Q: The target is ribosomal protein S8 from Cafeteria roenbergensis, with this sequence: MILLNHLITVIKLAKKSGNKNIFIGIKSSFLCYDFLRILLRQGFIKNFREIKQKRKEGYVIEFRFDERGNNIIKNIQFVASNQVFSTVKISALWKKEKGQGLFILLTPQGLLTDIEARNSNVGGKLVSIIV

The starting design is a 91-residue minibinder: SDEEFEKFFEEFDDIDDDDPFVIVSNPQGKIVLLGVGIKNEELFESLLKKGFDLANKLLREDIDEEEKKKIKKEIKKNIKKMKKVKKEENQ

Where does it sit?

A: Its first strand pairs with the target's strand at F23 and G25. Its first helix covers target F23, I51 and V60, and its second lies along the target helix bearing H6, T9, K12 and L13. All structures here are computer models, and every effect on binding is a prediction from them, not a measurement.

Q: For the first round, does binder mutation I15->L push affinity up or down?

A: Neither direction, the predictions suggest. Loop residue I15 has no stable target contact, and leucine only grazes target K56. The parent sequence, meaning the best design so far, stays.

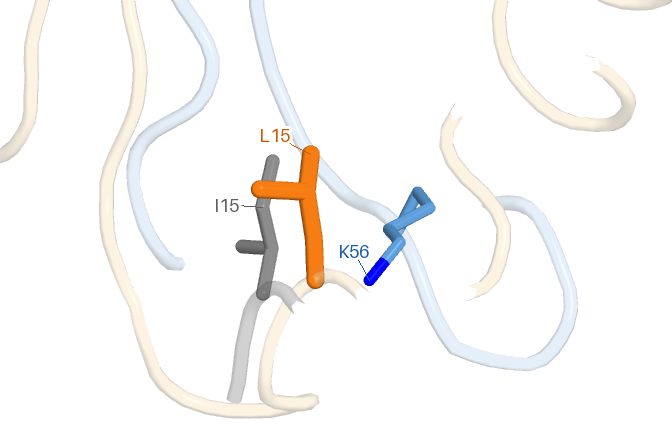
I15->L near target K56, with the old side chain gray, the new one orange and target residues blue. In every panel, a dashed line is a polar contact in that particular model; some don't hold up in repeat predictions, and the text doesn't count them.

Q: Would I regret ordering D17->Q with V24->M?

A: Not really; predicted binding is about the same. Binder Q17 keeps the loop's contact with target R55 and adds K56 and E57, while binder M24 sits more snugly against target N19 and I22. The extra contacts bring no clear benefit, so neither mutation is kept.

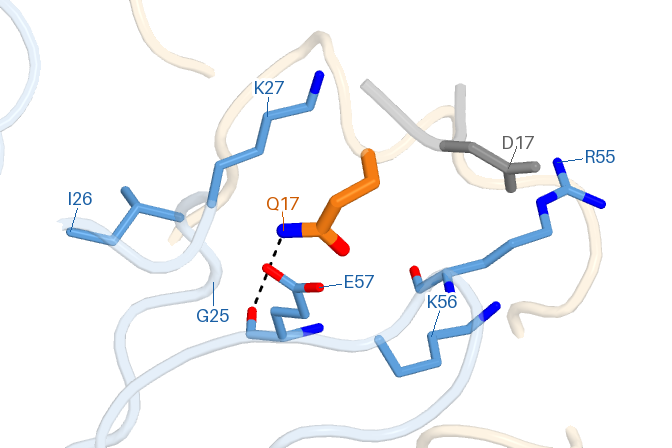
D17->Q with target K27, R55, K56 and E57.

Q: Should I expect D13->Y with E41->N to leave binding intact, or change it?

A: Leave it intact, as modelled. Either residue at binder position 13 only brushes target R55. In the second helix, N41 hydrogen-bonds to target N5 where E41 rests against it, and binder D2 loses its salt bridge to target R49. The parent sequence stands.

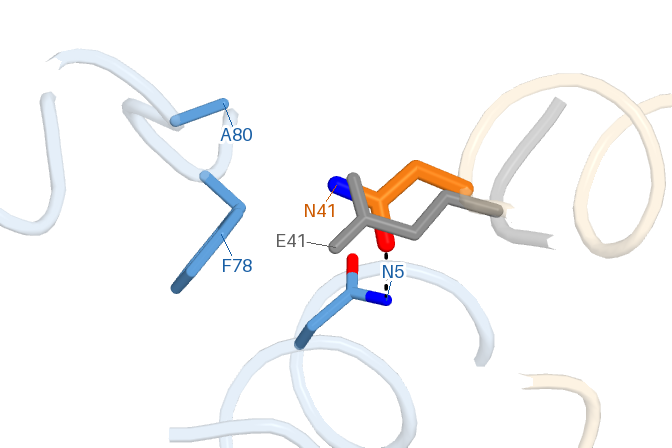
E41->N with target N5, F78 and A80.

Q: What is your opinion of V22->M: affinity up or down?

A: Neither, by prediction. This strand position trades target V10 for F23, plausibly one hydrophobic contact for an equivalent one. Valine stays.

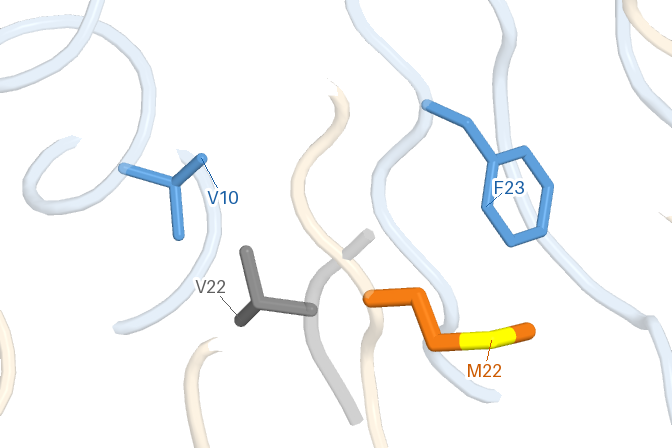
V22->M with target V10 and F23.

Q: Is F21->I with L48->M something I'd regret ordering?

A: No, it improves predicted binding, though the contacts don't explain why. Binder F21 lies against target F23 and shares a backbone hydrogen bond with G25, whereas I21 only skims them. In the second helix, M48 meets target V10 and L13 more loosely than leucine does. Both mutations enter the parent sequence, with no way to divide the credit.

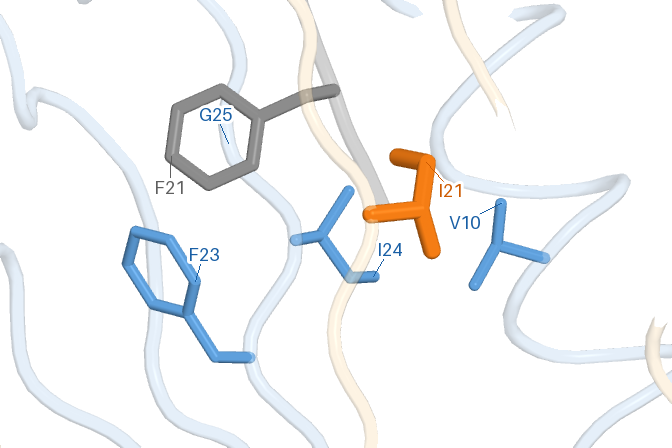
F21->I with target V10, F23, I24 and G25, the old binder overlaid on the new pose.

Q: Do D2->H and E45->V leave binding intact?

A: They change it, much for the worse, in the prediction. Two salt bridges disappear: binder D2 to target R49, and binder E45 to target K12. Valine still touches target T9. Losing acidic partners for those basic residues is a likely cause.

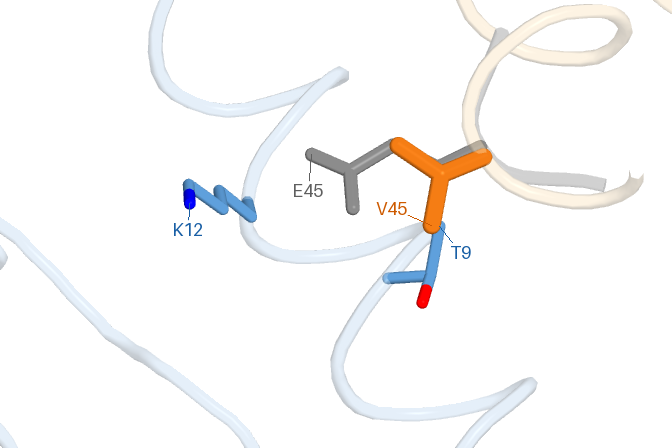
E45->V with target T9 and K12.

Q: Which way does E6->K move affinity?

A: Neither way, it seems from the models. E6, in the binder's first helix, hardly reaches target Q53, and lysine finds no lasting partner, which may be why reversing the charge is tolerated. It isn't kept.

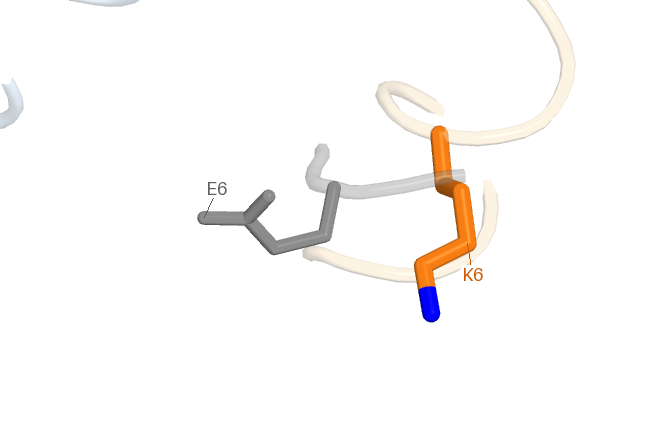
E6->K, with the old binder overlaid on the new pose and no target residue close enough to draw.

Q: Would I be sorry to order I75->L?

A: Not really; computed binding is essentially unchanged. Neither side chain at this third-helix position engages the target steadily, and isoleucine stays.

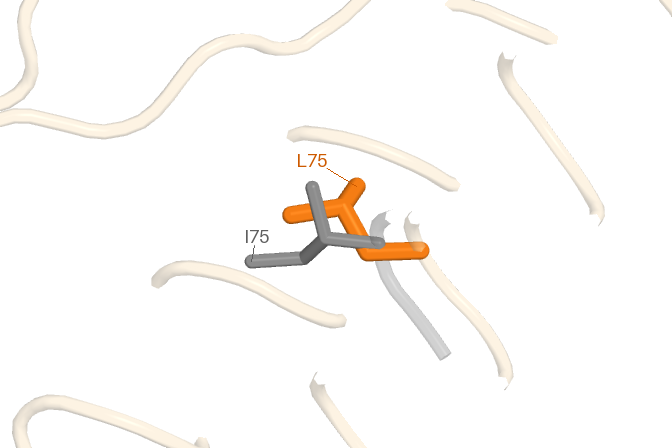
I75->L, with no target residue close enough to draw.

Q: Should F44->Y with E45->I preserve binding or change it?

A: Change it, greatly for the worse, as predicted. In the parent sequence, F44 covers target H6, T9 and V10, and E45 pairs with target K12. The variant cannot be placed reliably, so its contacts are unknown. The added hydroxyl may fit poorly, the lost charge may matter, or both.

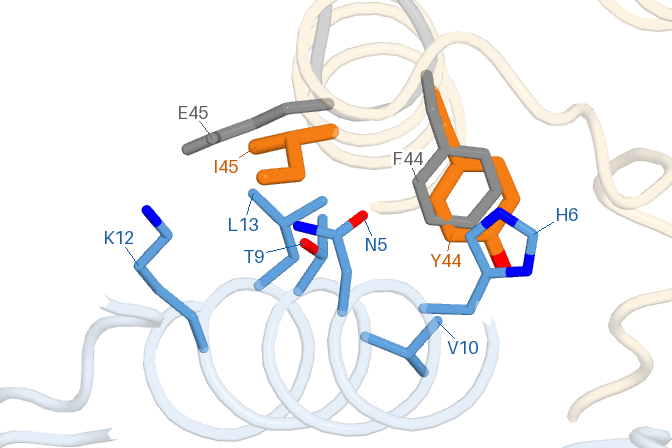
F44->Y and E45->I laid onto the earlier design's pose, with target H6, T9, V10 and K12.

Q: Do I21->V and E45->L push affinity up or down?

A: Down, in the prediction. Binder V21 makes a backbone hydrogen bond to target G25, which I21 only brushes. Binder L45 touches target T9 and L13 but cannot form the salt bridge to K12, suggesting that hydrophobic contact is a poor substitute there.

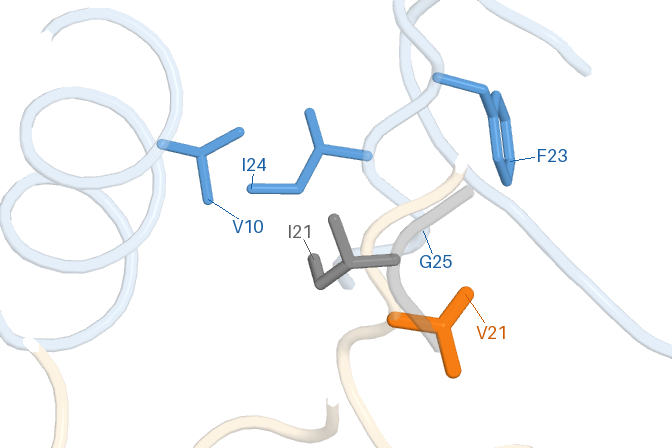
I21->V with target V10, F23, I24 and G25.

Q: Is F9->Y with V36->T an order I'd regret?

A: Not really; modelled binding holds about level. Binder position 9 exchanges target F23 and K56 for contact with I51 and a hydrogen bond to Q53, perhaps an even trade. Position 36, in the binder's second strand, has no stable target contact either way. Neither is adopted.

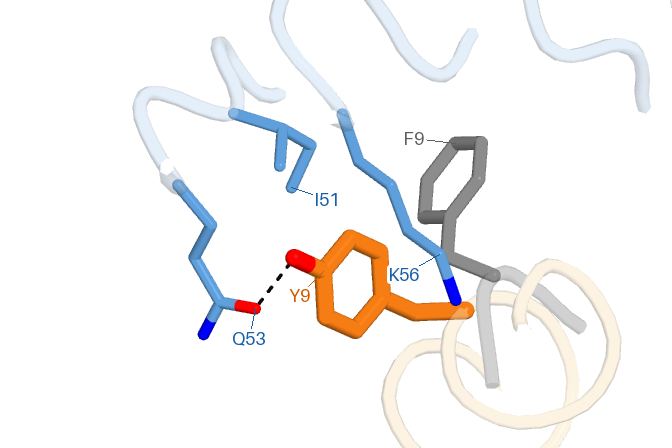
F9->Y with target I51, Q53 and K56, the old binder overlaid on the new pose.

Q: Does I21->Y with F52->V leave binding as it is?

A: No, predicted binding becomes far worse. Binder Y21 firms up contact with target F23 and G25. But binder F52 spans target V10, L13 and A14, while valine scarcely reaches L13. Uncovering that hydrophobic patch is a plausible cost, although this round doesn't isolate it.

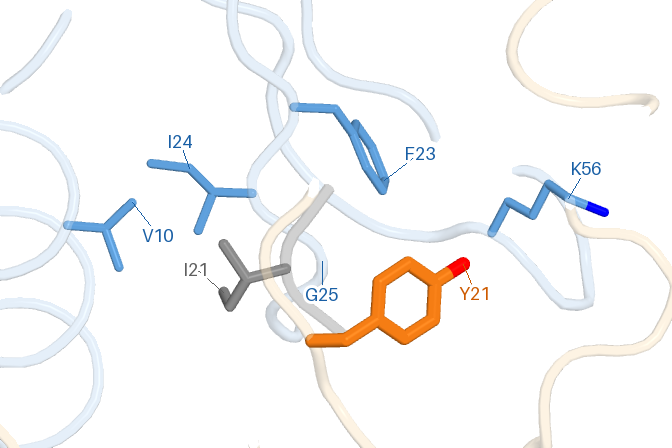
I21->Y with target F23, G25 and K56.

Q: I'd welcome your view on whether P20->I raises or lowers affinity.

A: It raises predicted affinity. Proline, in the binder's first strand, makes a backbone hydrogen bond to target G25; isoleucine instead nestles against target H6 and I26. Binder K39 also gains target I2, and binder E41 gains target F78 and A80. The branched hydrophobic side chain probably fills this spot better, and it joins the parent sequence.

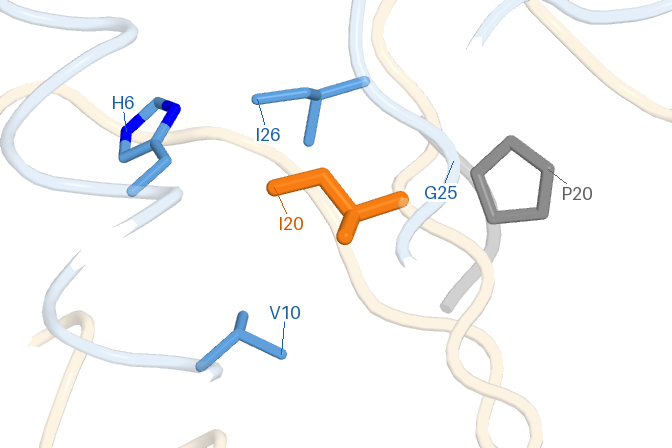
P20->I with target H6, V10, G25 and I26.

Q: Would I regret I20->S with V24->I?

A: Probably; computed binding gets worse. Small, polar serine only grazes target H6 and I26, and the contacts just gained by binder K39 and E41 vanish. Binder position 24 keeps target I22 but loses N19. This fits a need for hydrophobic bulk at position 20, though either mutation could contribute.

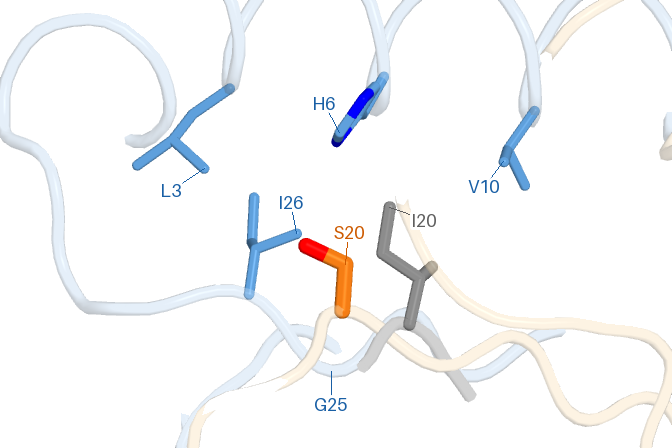
I20->S with target L3, H6, G25 and I26.

Q: Should I expect D2->N with F44->D to leave binding intact, or change it?

A: Expect a large change for the worse. In the parent sequence, D2 now only brushes target R49, while F44 rests on target H6 and T9. No trustworthy arrangement emerges for the variant. Replacing an interface ring with a charge seems the likelier problem, but that is inference.

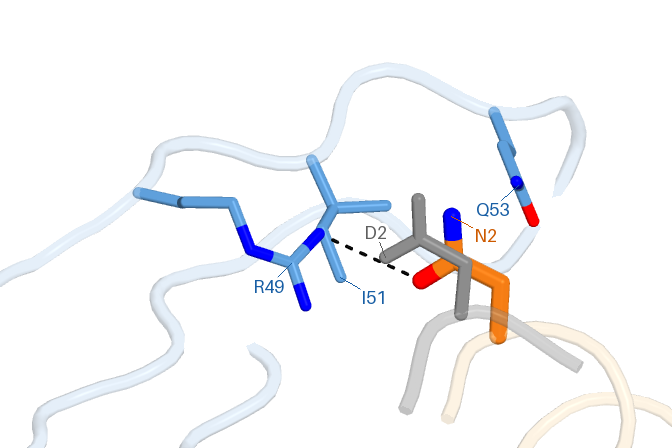
D2->N with target R49, I51 and Q53.

Q: Up or down for I21->L with I38->D?

A: Far down, by prediction. Binder L21 keeps the backbone bond to target G25 and adds contact with F23. In the binder's loop, D38 loses isoleucine's backbone hydrogen bond to target H6, and nearby K39 and E41 lose target I2, F78 and A80. Aspartate may unsettle that loop, though leucine's share is unknown.

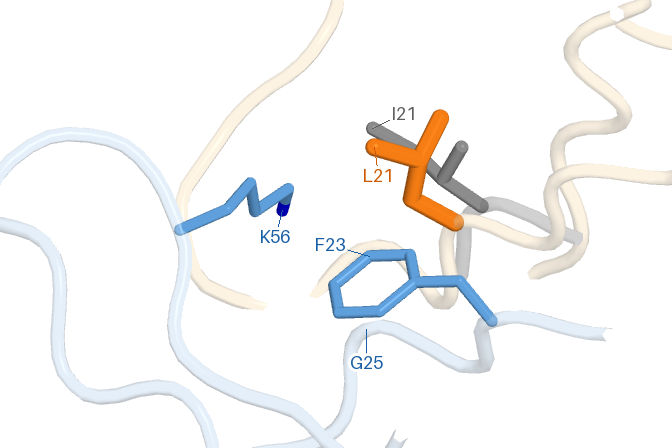
I21->L with target F23, G25 and K56.

Q: Is F5->Y with I15->L something I'd regret ordering?

A: No, modelled binding improves, and both are carried forward. In the current parent sequence, first-helix F5 contacts only target F23; tyrosine also reaches I51 and V60. Binder position 15 gives up light contact with target R55 and K56, while binder D16 gains a backbone hydrogen bond to that lysine. I15->L alone is neutral in the first round, which points toward the tyrosine, albeit in a different background.

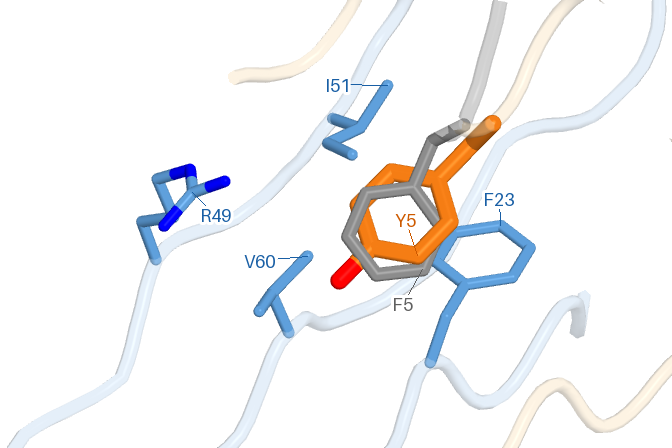
F5->Y with target F23, R49, I51 and V60.

Q: Do I21->F and I38->L leave binding intact, or change it?

A: Change it, for the worse, the predictions say. Binder position 21 retains target F23 and G25, and position 38 retains its backbone bond to target H6. Binder I20 loses target I26, but otherwise the contacts explain little.

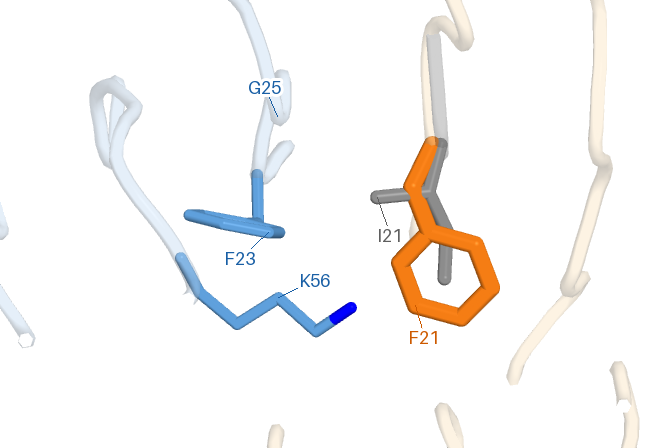
I21->F with target F23, G25 and K56.

Q: Which design comes out best overall?

A: The one carrying F5->Y, I15->L, P20->I, F21->I and L48->M. It is predicted to bind far better than the start, with a confidently modelled interface: SDEEYEKFFEEFDDLDDDDIIVIVSNPQGKIVLLGVGIKNEELFESLMKKGFDLANKLLREDIDEEEKKKIKKEIKKNIKKMKKVKKEENQ

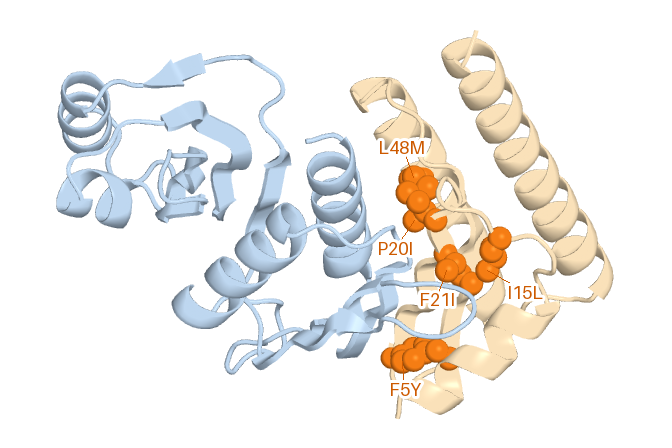
The final complex, with the target pale blue, the binder pale orange and side chains that differ from the start as orange spheres.

Q: So what does this target want from a binder?

A: The predictions favor a paired strand flanked by hydrophobic side chains. Binder I21, I23 and S25 make backbone hydrogen bonds along the target strand from K20 to G25. The clearest single gain is isoleucine at binder position 20, against target H6 and I26. Aromatic binder Y5 and F9 cover target F23, with the tyrosine extending to I51 and V60.

Along the target helix, they favor binder F44 over target H6 and T9, binder F52 over target L13 and A14, and acidic binder E45 opposite target K12.

They disfavor hydrophobic replacements for binder E45, serine at 20, valine at 52, tyrosine or aspartate at 44, and replacing I21 and I38 together. Each warning comes from paired mutations, so individual blame is uncertain. The changes tried at binder positions 6, 13, 17, 36 and 75 make little predicted difference, even where they add contacts.